Side-chain swaps in a minibinder for 5-formyltetrahydrofolate cyclo-ligase

The target is 5-formyltetrahydrofolate cyclo-ligase: MQDHTEQKSRLRSKLRQSRDLMDESTRQQVMTEINVVTKRELERLRQDKWKLGSKQLMIFSYLSYGSEASTAFLFEEGWKHGDRMLAPKVQANPARMELRRVLGEQDIQPGIWGIPEPKNSCELLQPESWPDIDLVIVPGLGYDLHGGRIGYGGGYYDRFAETLAAKCAMTDKRPLMAAFVLPGQLQDEIPMDPLDLRIDLLMTTEGILHIE

Starting binder: KSEVQEQLDFAEDDLKDDVPQDIMDDLKDALYELEDKGYGEDEDKLKEAIKKVGEKNGFPEFEKLVYQSFARMLRS

Folding the sequences together gives this model.
């Protein structure tokens, strides 16, 4: 079998182009619909966690920019309910993500290439505490119904997931891995390598798709 | 391999249909020179070098394209 590198590269180019061509008003309407679905899922998760002694969720999500599925509503909803909202700050040497708690827009700044990121003063969540995260919203270009995901190819979230798995092996907890699915991003099959990050649920305009 | 090297390797493939190779080579030369001088993590110098490569080549969208490509890598 041919390795997946060339197949992934062509699929990324196709999917990125398709997303960039979607007009802004359509993208905004799609996210309005997905946000209704997302709000309902957060309410369900809070109810479940209430049974364990706390209504407050711990949520890790990218800070959207450009043609990405918007995460603005997710952060506003989380802040409104007093949830612990975490966003990534990318570091070099080694290439990795730090997870930092953001309390509101005042904690967010432009990163080096224009990606919004937490300020350096934001509280760092140590990797030992990553298993306590309830929900992770993972960015991506495409998804399938088997938990497959294809991102931009830099590997940051795959490395995050590898570290997370190692930490979860030492606990009885594991975050729910989720993604927002824009029109055209659902594919029949995503080429996957054994260590690629897998998705547990998809948030779509049609509802939540749980991956078995 | 440094972050500059990783970003340039990513961008060369990522922008191959948008940026002529000779302009990509100019960018690589400029950023590797900064890295050799110890400025590989100096945001202002990296941005200025990207801007100057675009100006040198009469390519007004160059800076935007490079920033977007580097951002895509970091969002992976």
């Amino acid at each position: 079998m041919q390795d997946h590198t060339e197949q992934k590269s062509r699929l990324r180019s196709k999917l990125r182009q398709s997303r960039d061509l979607m007009d802004e008003s359509t993208r905004q309407q799609v996210m309005t619909e997905i946000n209704v679905v997302t709000k309902r899922e957060l309410e369900r998760l809070r109810q479940d966690k209430w049974k364990l002694g706390s209504k407050q969720l711990m949520i890790f999500s990218y800070l959207s920019y450009g043609s990405e599925a918007s995460t603005a509503f997710l952060f506003e909803e989380g802040w409104k309910h007093g949830d612990r909202m975490l966003a990534p700050k990318v570091q070099a040497n080694p290439a990795r993500m730090e997870l930092r708690r953001v309390l509101g827009e005042q904690d967010i700044q432009p990163g080096i290439w224009g990606i919004p990121e937490p300020k350096n003063s934001c509280e760092l969540l140590q990797p030992e505490s990553w298993p306590d995260i309830d929900l992770v919203i993972v960015p991506g270009l495409g998804y399938d119904l088997h938990g497959g995901r294809i991102g931009y190819g830099g590997g940051y979230y795959d490395r995050f997931a590898e570290t997370l798995a190692a930490k979860c092996a030492m606990t009885d907890k594991r975050p729910l891995m989720a993604a927002f699915v824009l029109p055209g991003q659902l594919q029949d099959e995503i080429p996957m390598d054994p260590l690629d990050l897998r998705i547990d649920l998809l948030m779509t305009t049609e509802g939540i798709l749980h991956i078995e | 391999k440094s972050e500059v090297q990783e970003q340039l390797d990513f961008a060369e493939d990522d922008l191959k249909d948008d940026v002529p190779q000779d302009i990509m080579d100019d960018l690589k030369d400029a950023l590797y020179e900064l890295e050799d001088k110890g400025y590989g993590e100096d945001e202002d110098k990296l941005k200025e070098a990207i801007k100057k490569v675009g100006e040198k080549n009469g390519f007004p969208e160059f800076e935007k394209l490079v920033y977007q490509s580097f951002a895509r890598m970091l969002r992976s």

All structures and changes in binding described here are computed predictions, not measurements.

Design 1. F70W and L74F enlarge two residues on binder helix 4, where Phe70 rests on target Trp113 and Leu74 on target Val90 and Tyr156. The pair outperforms the start in silico and becomes the working design. Trp70 stays on Trp113, while Phe74 adds that ring to its partners, and binder Glu3 gains hydrogen bonds to the target backbone. Fuller aromatic packing probably helps, though neither swap is tested alone.

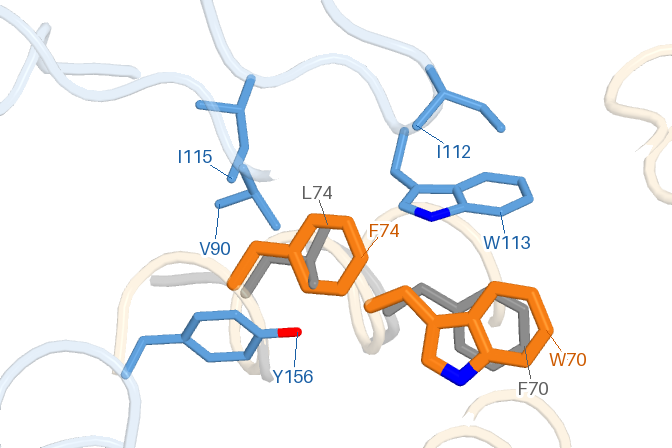
L74F and F70W near target Val90, Trp113 and Tyr156, with old side chains gray, new ones orange and target residues blue. Dashes in these pictures mark polar contacts in a single prediction; some don't hold up in repeat predictions, and the text doesn't count them.

Design 2. D13H changes a helix 1 aspartate that grazes target Ser9, and K47N a helix 3 lysine that lies against target Ile112 and Trp113 and hydrogen-bonds to the Ile112 backbone. In silico, this underperforms the working design by a wide margin. His13 bonds to Ser9, but Asn47 makes no lasting contact and binder Ile50 leaves Trp113. Lost packing there may outweigh the new bond.

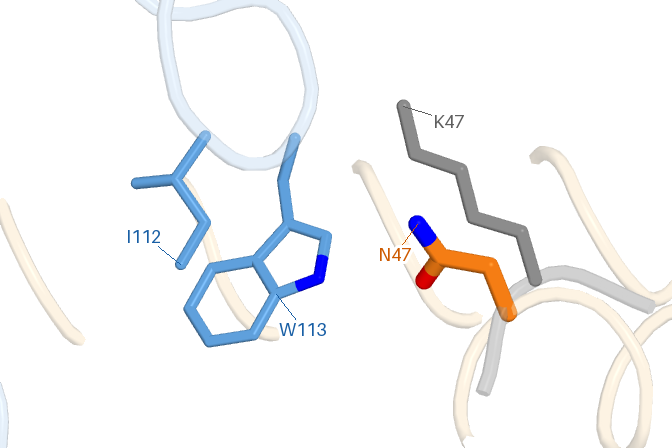
K47N beside target Ile112 and Trp113.

Design 3. D14E, W70Y and R75N come together. Binder Asp14 forms a salt bridge with target Arg16, and Trp70 touches target Trp113. Binder Arg75 pairs with target Glu68 and bonds to the Leu63 backbone amid Tyr62, Tyr65, Pro139 and Tyr152. The design underperforms severely. It cannot be placed reliably on the target, so no new contacts are available to explain the result.

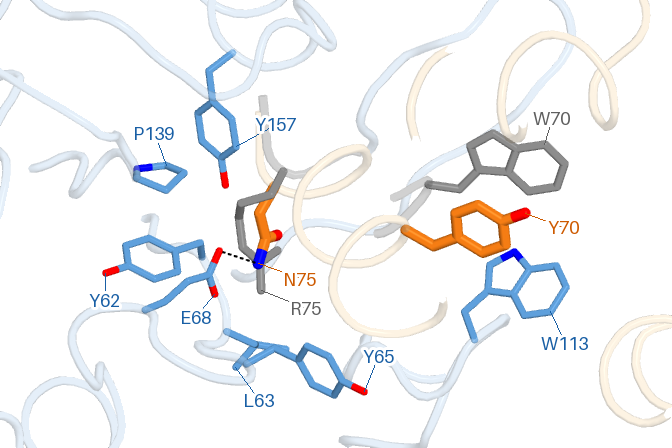
R75N and W70Y with target Tyr62, Tyr65, Glu68 and Trp113.

Design 4. F74D puts a carboxylate in place of the ring lying against target Val90, Trp113 and Tyr156. Predicted binding falls far below that of the working design. No trustworthy pose emerges, but a short, charged side chain is probably costly to bury on such a nonpolar surface.

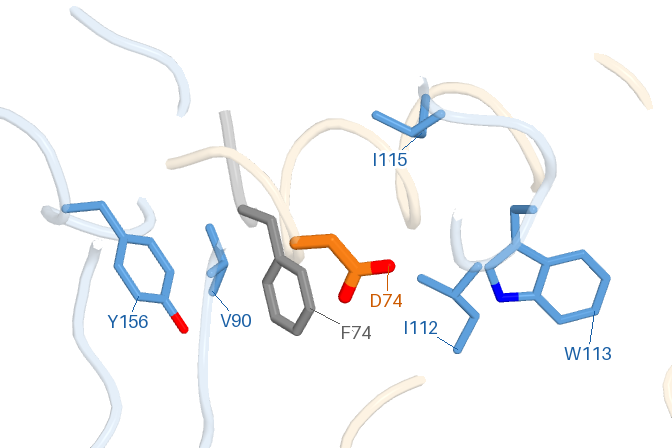
F74D among target Val90, Trp113 and Tyr156.

Design 5. E3H replaces a glutamate that touches target Ala92 and bonds to the backbone of Asn93 and Ala95, while M73L replaces a methionine skimming target Gly154 and Tyr156. The result is about level, so the working design stays. His3 retains only Ala92, whereas Leu73 packs against Tyr156 and binder Glu6 engages target Tyr156 and Arg159. Gains and losses may cancel.

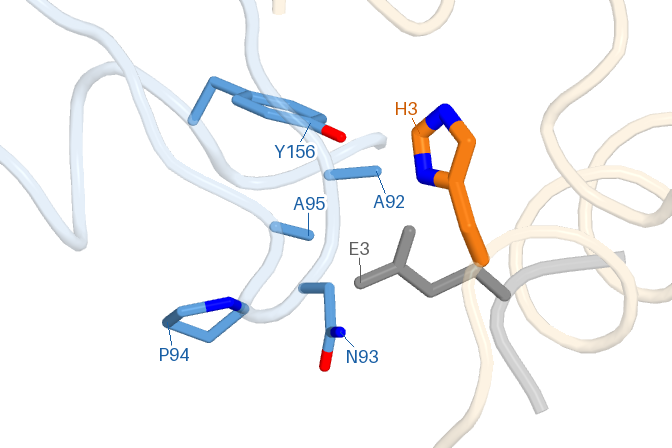
E3H near target Ala92, Asn93 and Ala95.

Design 6. R72Y removes a positive charge that sits against target Tyr152 and the likewise positive Arg16. This roughly matches the working design in silico and is not kept. Tyr72 meets target Tyr65, Glu68 and Tyr152 and bonds to the Ser67 backbone. Any relief from repulsion may be offset by the packing that binder Glu3 and Arg75 lose.

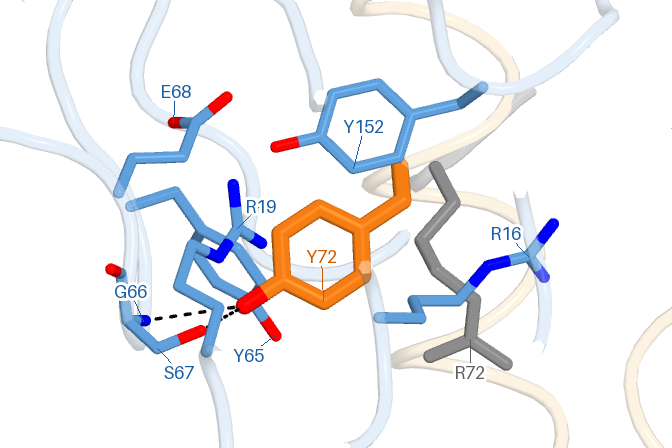
R72Y with target Arg16, Tyr65, Glu68 and Tyr152.

Design 7. R72M changes the same arginine beside target Arg16 and Tyr152, and M73Y its neighbor at the fringe of target Gly154 and Tyr156. Together they greatly underperform the working design. Met72 touches target Glu68 and Tyr152, and Tyr73 touches Gly154, while binder Glu3 lets go of target Ala92 and Asn93. That distant loss suggests a shifted binder, but neither swap can be singled out.

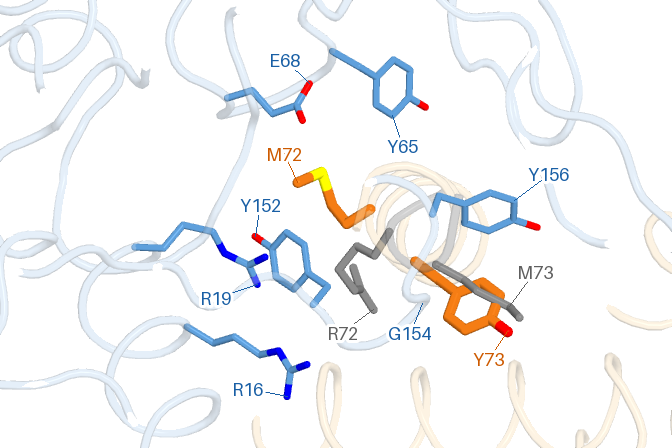
R72M and M73Y near target Arg16, Glu68, Tyr152 and Gly154.

Design 8. E41H alters a binder loop residue that hydrogen-bonds to target Asn93. This swap outperforms the working design in silico and is carried forward. His41 now packs against Asn93, and binder Ser76 gains a bond to the backbone of target Tyr152. A mostly neutral ring may settle more comfortably against this target loop, although the small contact changes leave the cause uncertain.

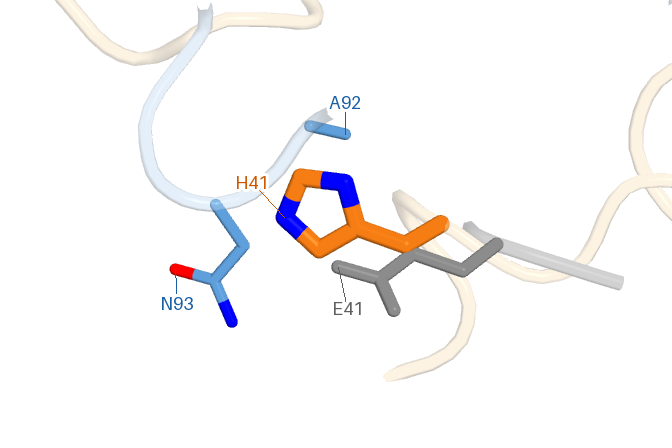
E41H beside target Ala92 and Asn93.

Design 9. E6R reverses the charge of a helix 1 residue with no stable target partner. It underperforms in silico and is dropped. Arg6 only brushes target Ala95, and binder Glu3 trades its backbone bonds at target Asn93 and Ala95 for a bond to Tyr156. The arginine may be drawing that nearby glutamate out of position.

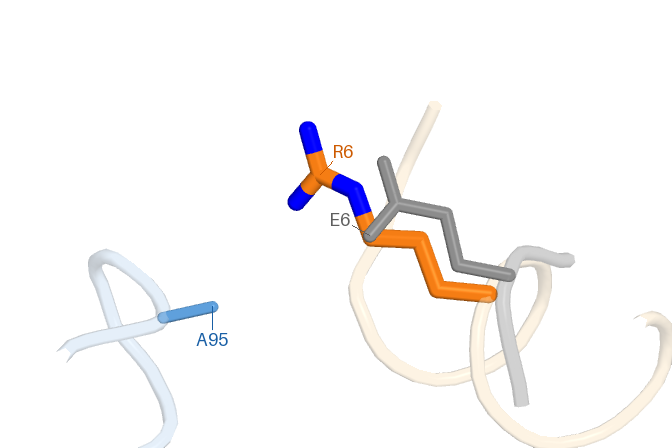
E6R near target Ala95.

Design 10. Y67I and W70F shrink two residues on target Trp113. R75M neutralizes the arginine that pairs with target Glu68, bonds to the Leu63 backbone and touches Tyr62, Tyr65, Ile115 and Pro139. The trio outperforms in silico and becomes the working design. Ile67 and Phe70 still cover Trp113, and Met75 lies against target Tyr65, Glu68, Ile115 and Tyr152. Binder Gln7 and Glu43 gain hydrogen bonds to Trp113, and Asp18 a salt bridge to target Arg16, while Glu3 loses its backbone bonds. Smaller nonpolar side chains may let the binder reseat, but the credit belongs to the set.

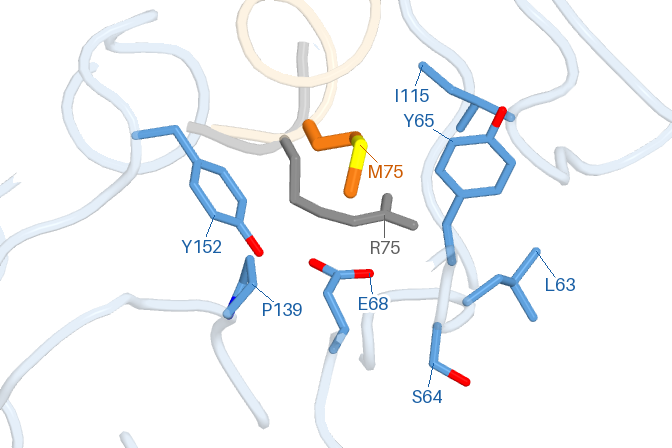
R75M among target Tyr65, Glu68, Ile115 and Tyr152.

Design 11. H41E restores glutamate at a loop position now lacking steady contact, and M73Y enlarges the methionine that grazes target Gly154 and Tyr156. Predicted binding is essentially unchanged, and neither swap is kept. Glu41 finds no partner, while Tyr73 rests on both target residues, apparently with little net benefit.

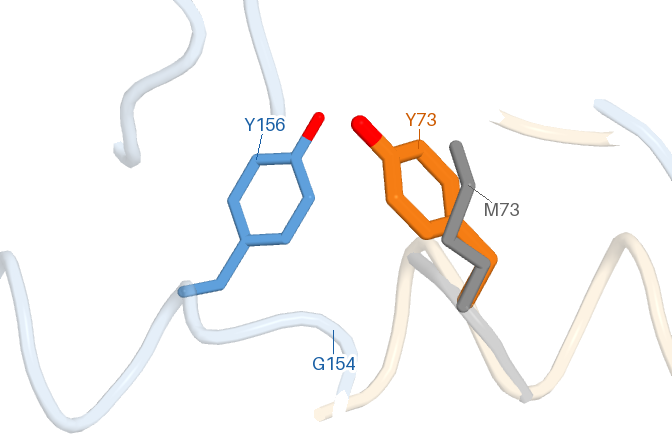
M73Y beside target Gly154 and Tyr156.

Design 12. E3M replaces a glutamate now just reaching target Ile112, and R72K replaces the arginine against target Arg16 and Tyr152. The combination underperforms the working design. Met3 finds target Ala92, and Lys72 keeps both partners and the like-charge pairing, but binder Asp18 loses its salt bridge to Arg16, which may account for the drop.

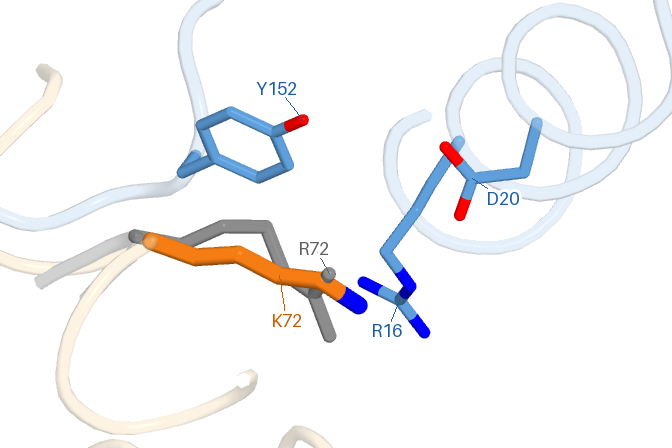
R72K with target Arg16, Asp20 and Tyr152.

Design 13. E3D shortens the glutamate near target Ile112, while D14Y replaces an aspartate salt-bridged to target Arg16. In silico, the design underperforms. Asp3 hardly reaches target Ala92. Tyr14 keeps a hydrogen bond through its backbone and packs against target Arg16 and Tyr152, but this probably cannot make up for the missing charge pair.

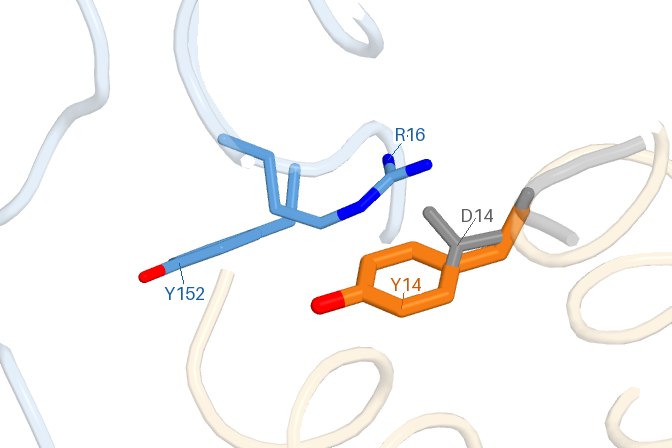
D14Y beside target Arg16 and Tyr152.

Design 14. F10H changes a ring lying on target Tyr152 and Gly153, and F70W one on target Trp113. S76L changes the binder's last residue, which touches Tyr152 and bonds to the target backbone at Gly154, Tyr156 and Tyr157. This set heavily underperforms the working design. His10 has no steady partner, and Leu76 moves toward target Pro88, Val90 and Met97, keeping only the Tyr157 bond. Both changes plausibly loosen the hold on the target's glycine-rich loop.

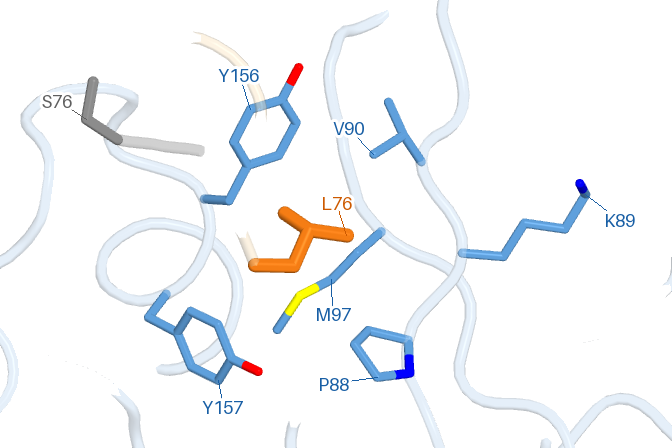
S76L near target Pro88, Val90, Met97 and Tyr157, with the old binder laid onto the new pose.

Design 15. E3L and E6R replace two helix 1 glutamates, the first grazing target Ile112 and the second without a regular contact. The pair outperforms the working design in silico, and both swaps are carried forward. Leu3 packs against target Ala92, and Arg6 bonds to that residue's backbone. Since E6R alone underperforms in design 9, removing Glu3 may free the arginine, though the swaps from design 10 could also matter.

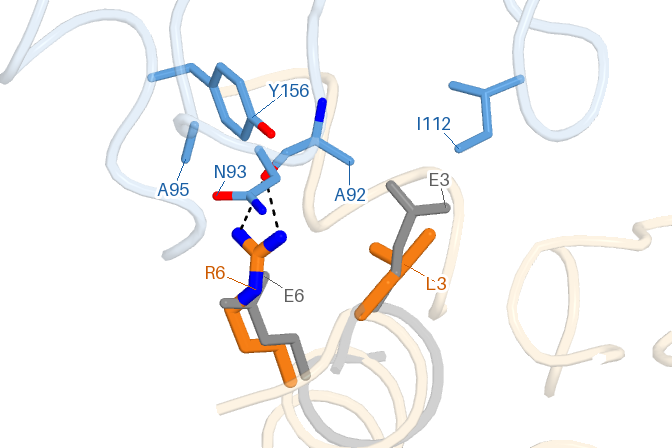
E3L and E6R near target Ala92, Asn93 and Ile112.

Design 16. D13L removes an aspartate now hydrogen-bonded to target Ser9, and R72W replaces the arginine on target Arg16 and Tyr152. The result underperforms in silico. Leu13 scarcely meets Ser9, and binder Lys16 loses its bond there too. Trp72 lies on target Tyr65, Glu68 and Tyr152, while binder Met75 leaves Glu68. Lost polar bonds or crowding could be responsible.

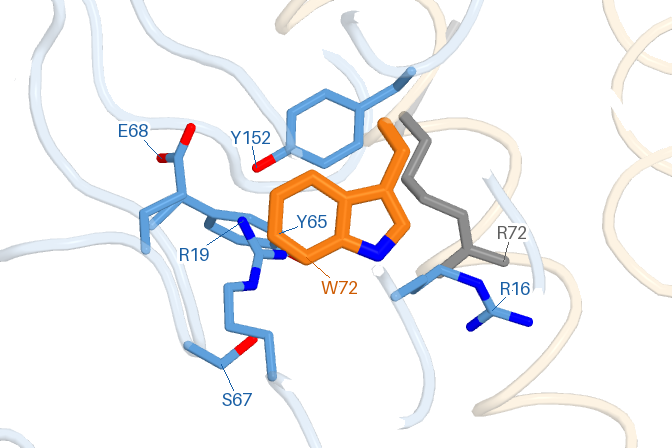
R72W with target Arg16, Tyr65, Glu68 and Tyr152.

Design 17. F10V, D18L and K47I replace, respectively, the ring on target Tyr152 and Gly153, an aspartate paired with target Arg16, and the lysine on target Trp113. The design underperforms by a large margin. Ile47 holds Trp113, but Val10 only skims Tyr152 and Leu18 has no stable contact. Losing the ring and the salt bridge together is the likely cost.

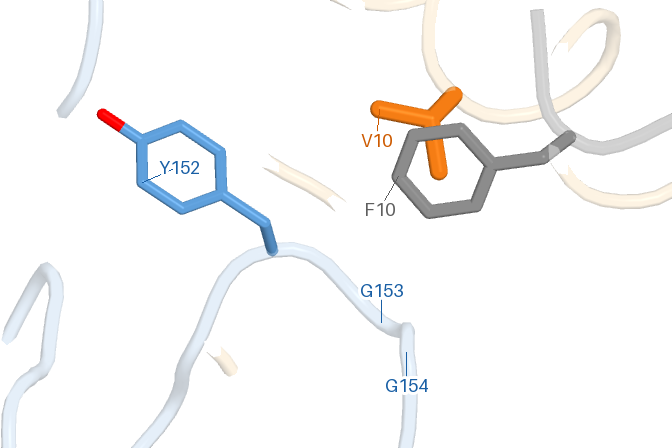
F10V beside target Tyr152, Gly153 and Gly154.

Design 18. E43G strips away a helix 3 side chain that lies against target Trp113 and bonds to its backbone. In silico it underperforms sharply, leaving the working design in place. Gly43 just grazes target Ile112, and binder Phe74 loses target Ala92 and Ile112. Despite some new contacts elsewhere, the missing anchor and glycine's tendency to loosen helices probably dominate.

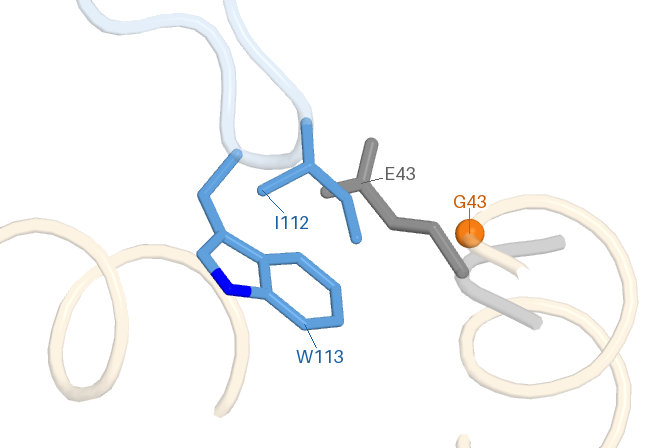
E43G near target Ile112 and Trp113.

The best overall is design 15, which carries E3L, E6R, E41H, Y67I, L74F and R75M. It far outperforms the start in silico, with a confidently predicted interface.

Final binder: KSLVQRQLDFAEDDLKDDVPQDIMDDLKDALYELEDKGYGHDEDKLKEAIKKVGEKNGFPEFEKLVIQSFARMFMS

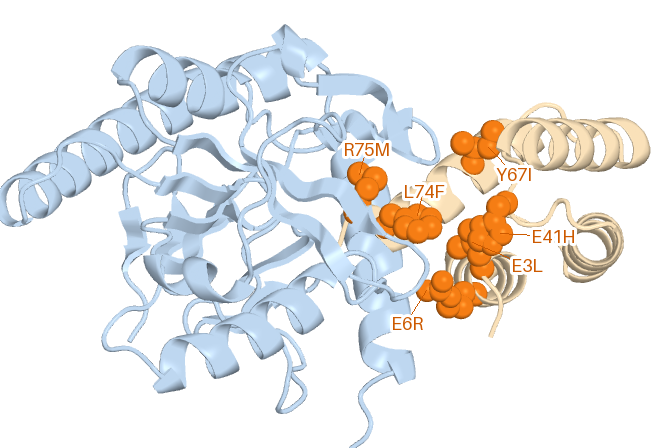
The final complex, with the target pale blue, the binder pale orange and side chains that differ from the start as orange spheres.

The predictions favor a binder that surrounds target Trp113, using nonpolar Leu46, Ile67, Phe70 and Phe74, the long chain of Lys47, and hydrogen bonds from Gln7 and Glu43. Around target Tyr152 and its glycine-rich loop, they favor phenylalanine at binder position 10, methionine at 75 and a small, polar serine at 76. Binder Asp14 and Asp18 supply the negative charge for target Arg16, while Leu3 and Arg6 work as a pair at target Ala92. No design replacing binder Arg72 or Met73 comes out ahead.

The clearest things to avoid, each tested alone, are aspartate at binder position 74 and glycine at 43. Combined swaps also argue, less directly, against a smaller residue at 10, a bulky one at 76, asparagine at 47 or 75, and giving up either salt bridge to target Arg16.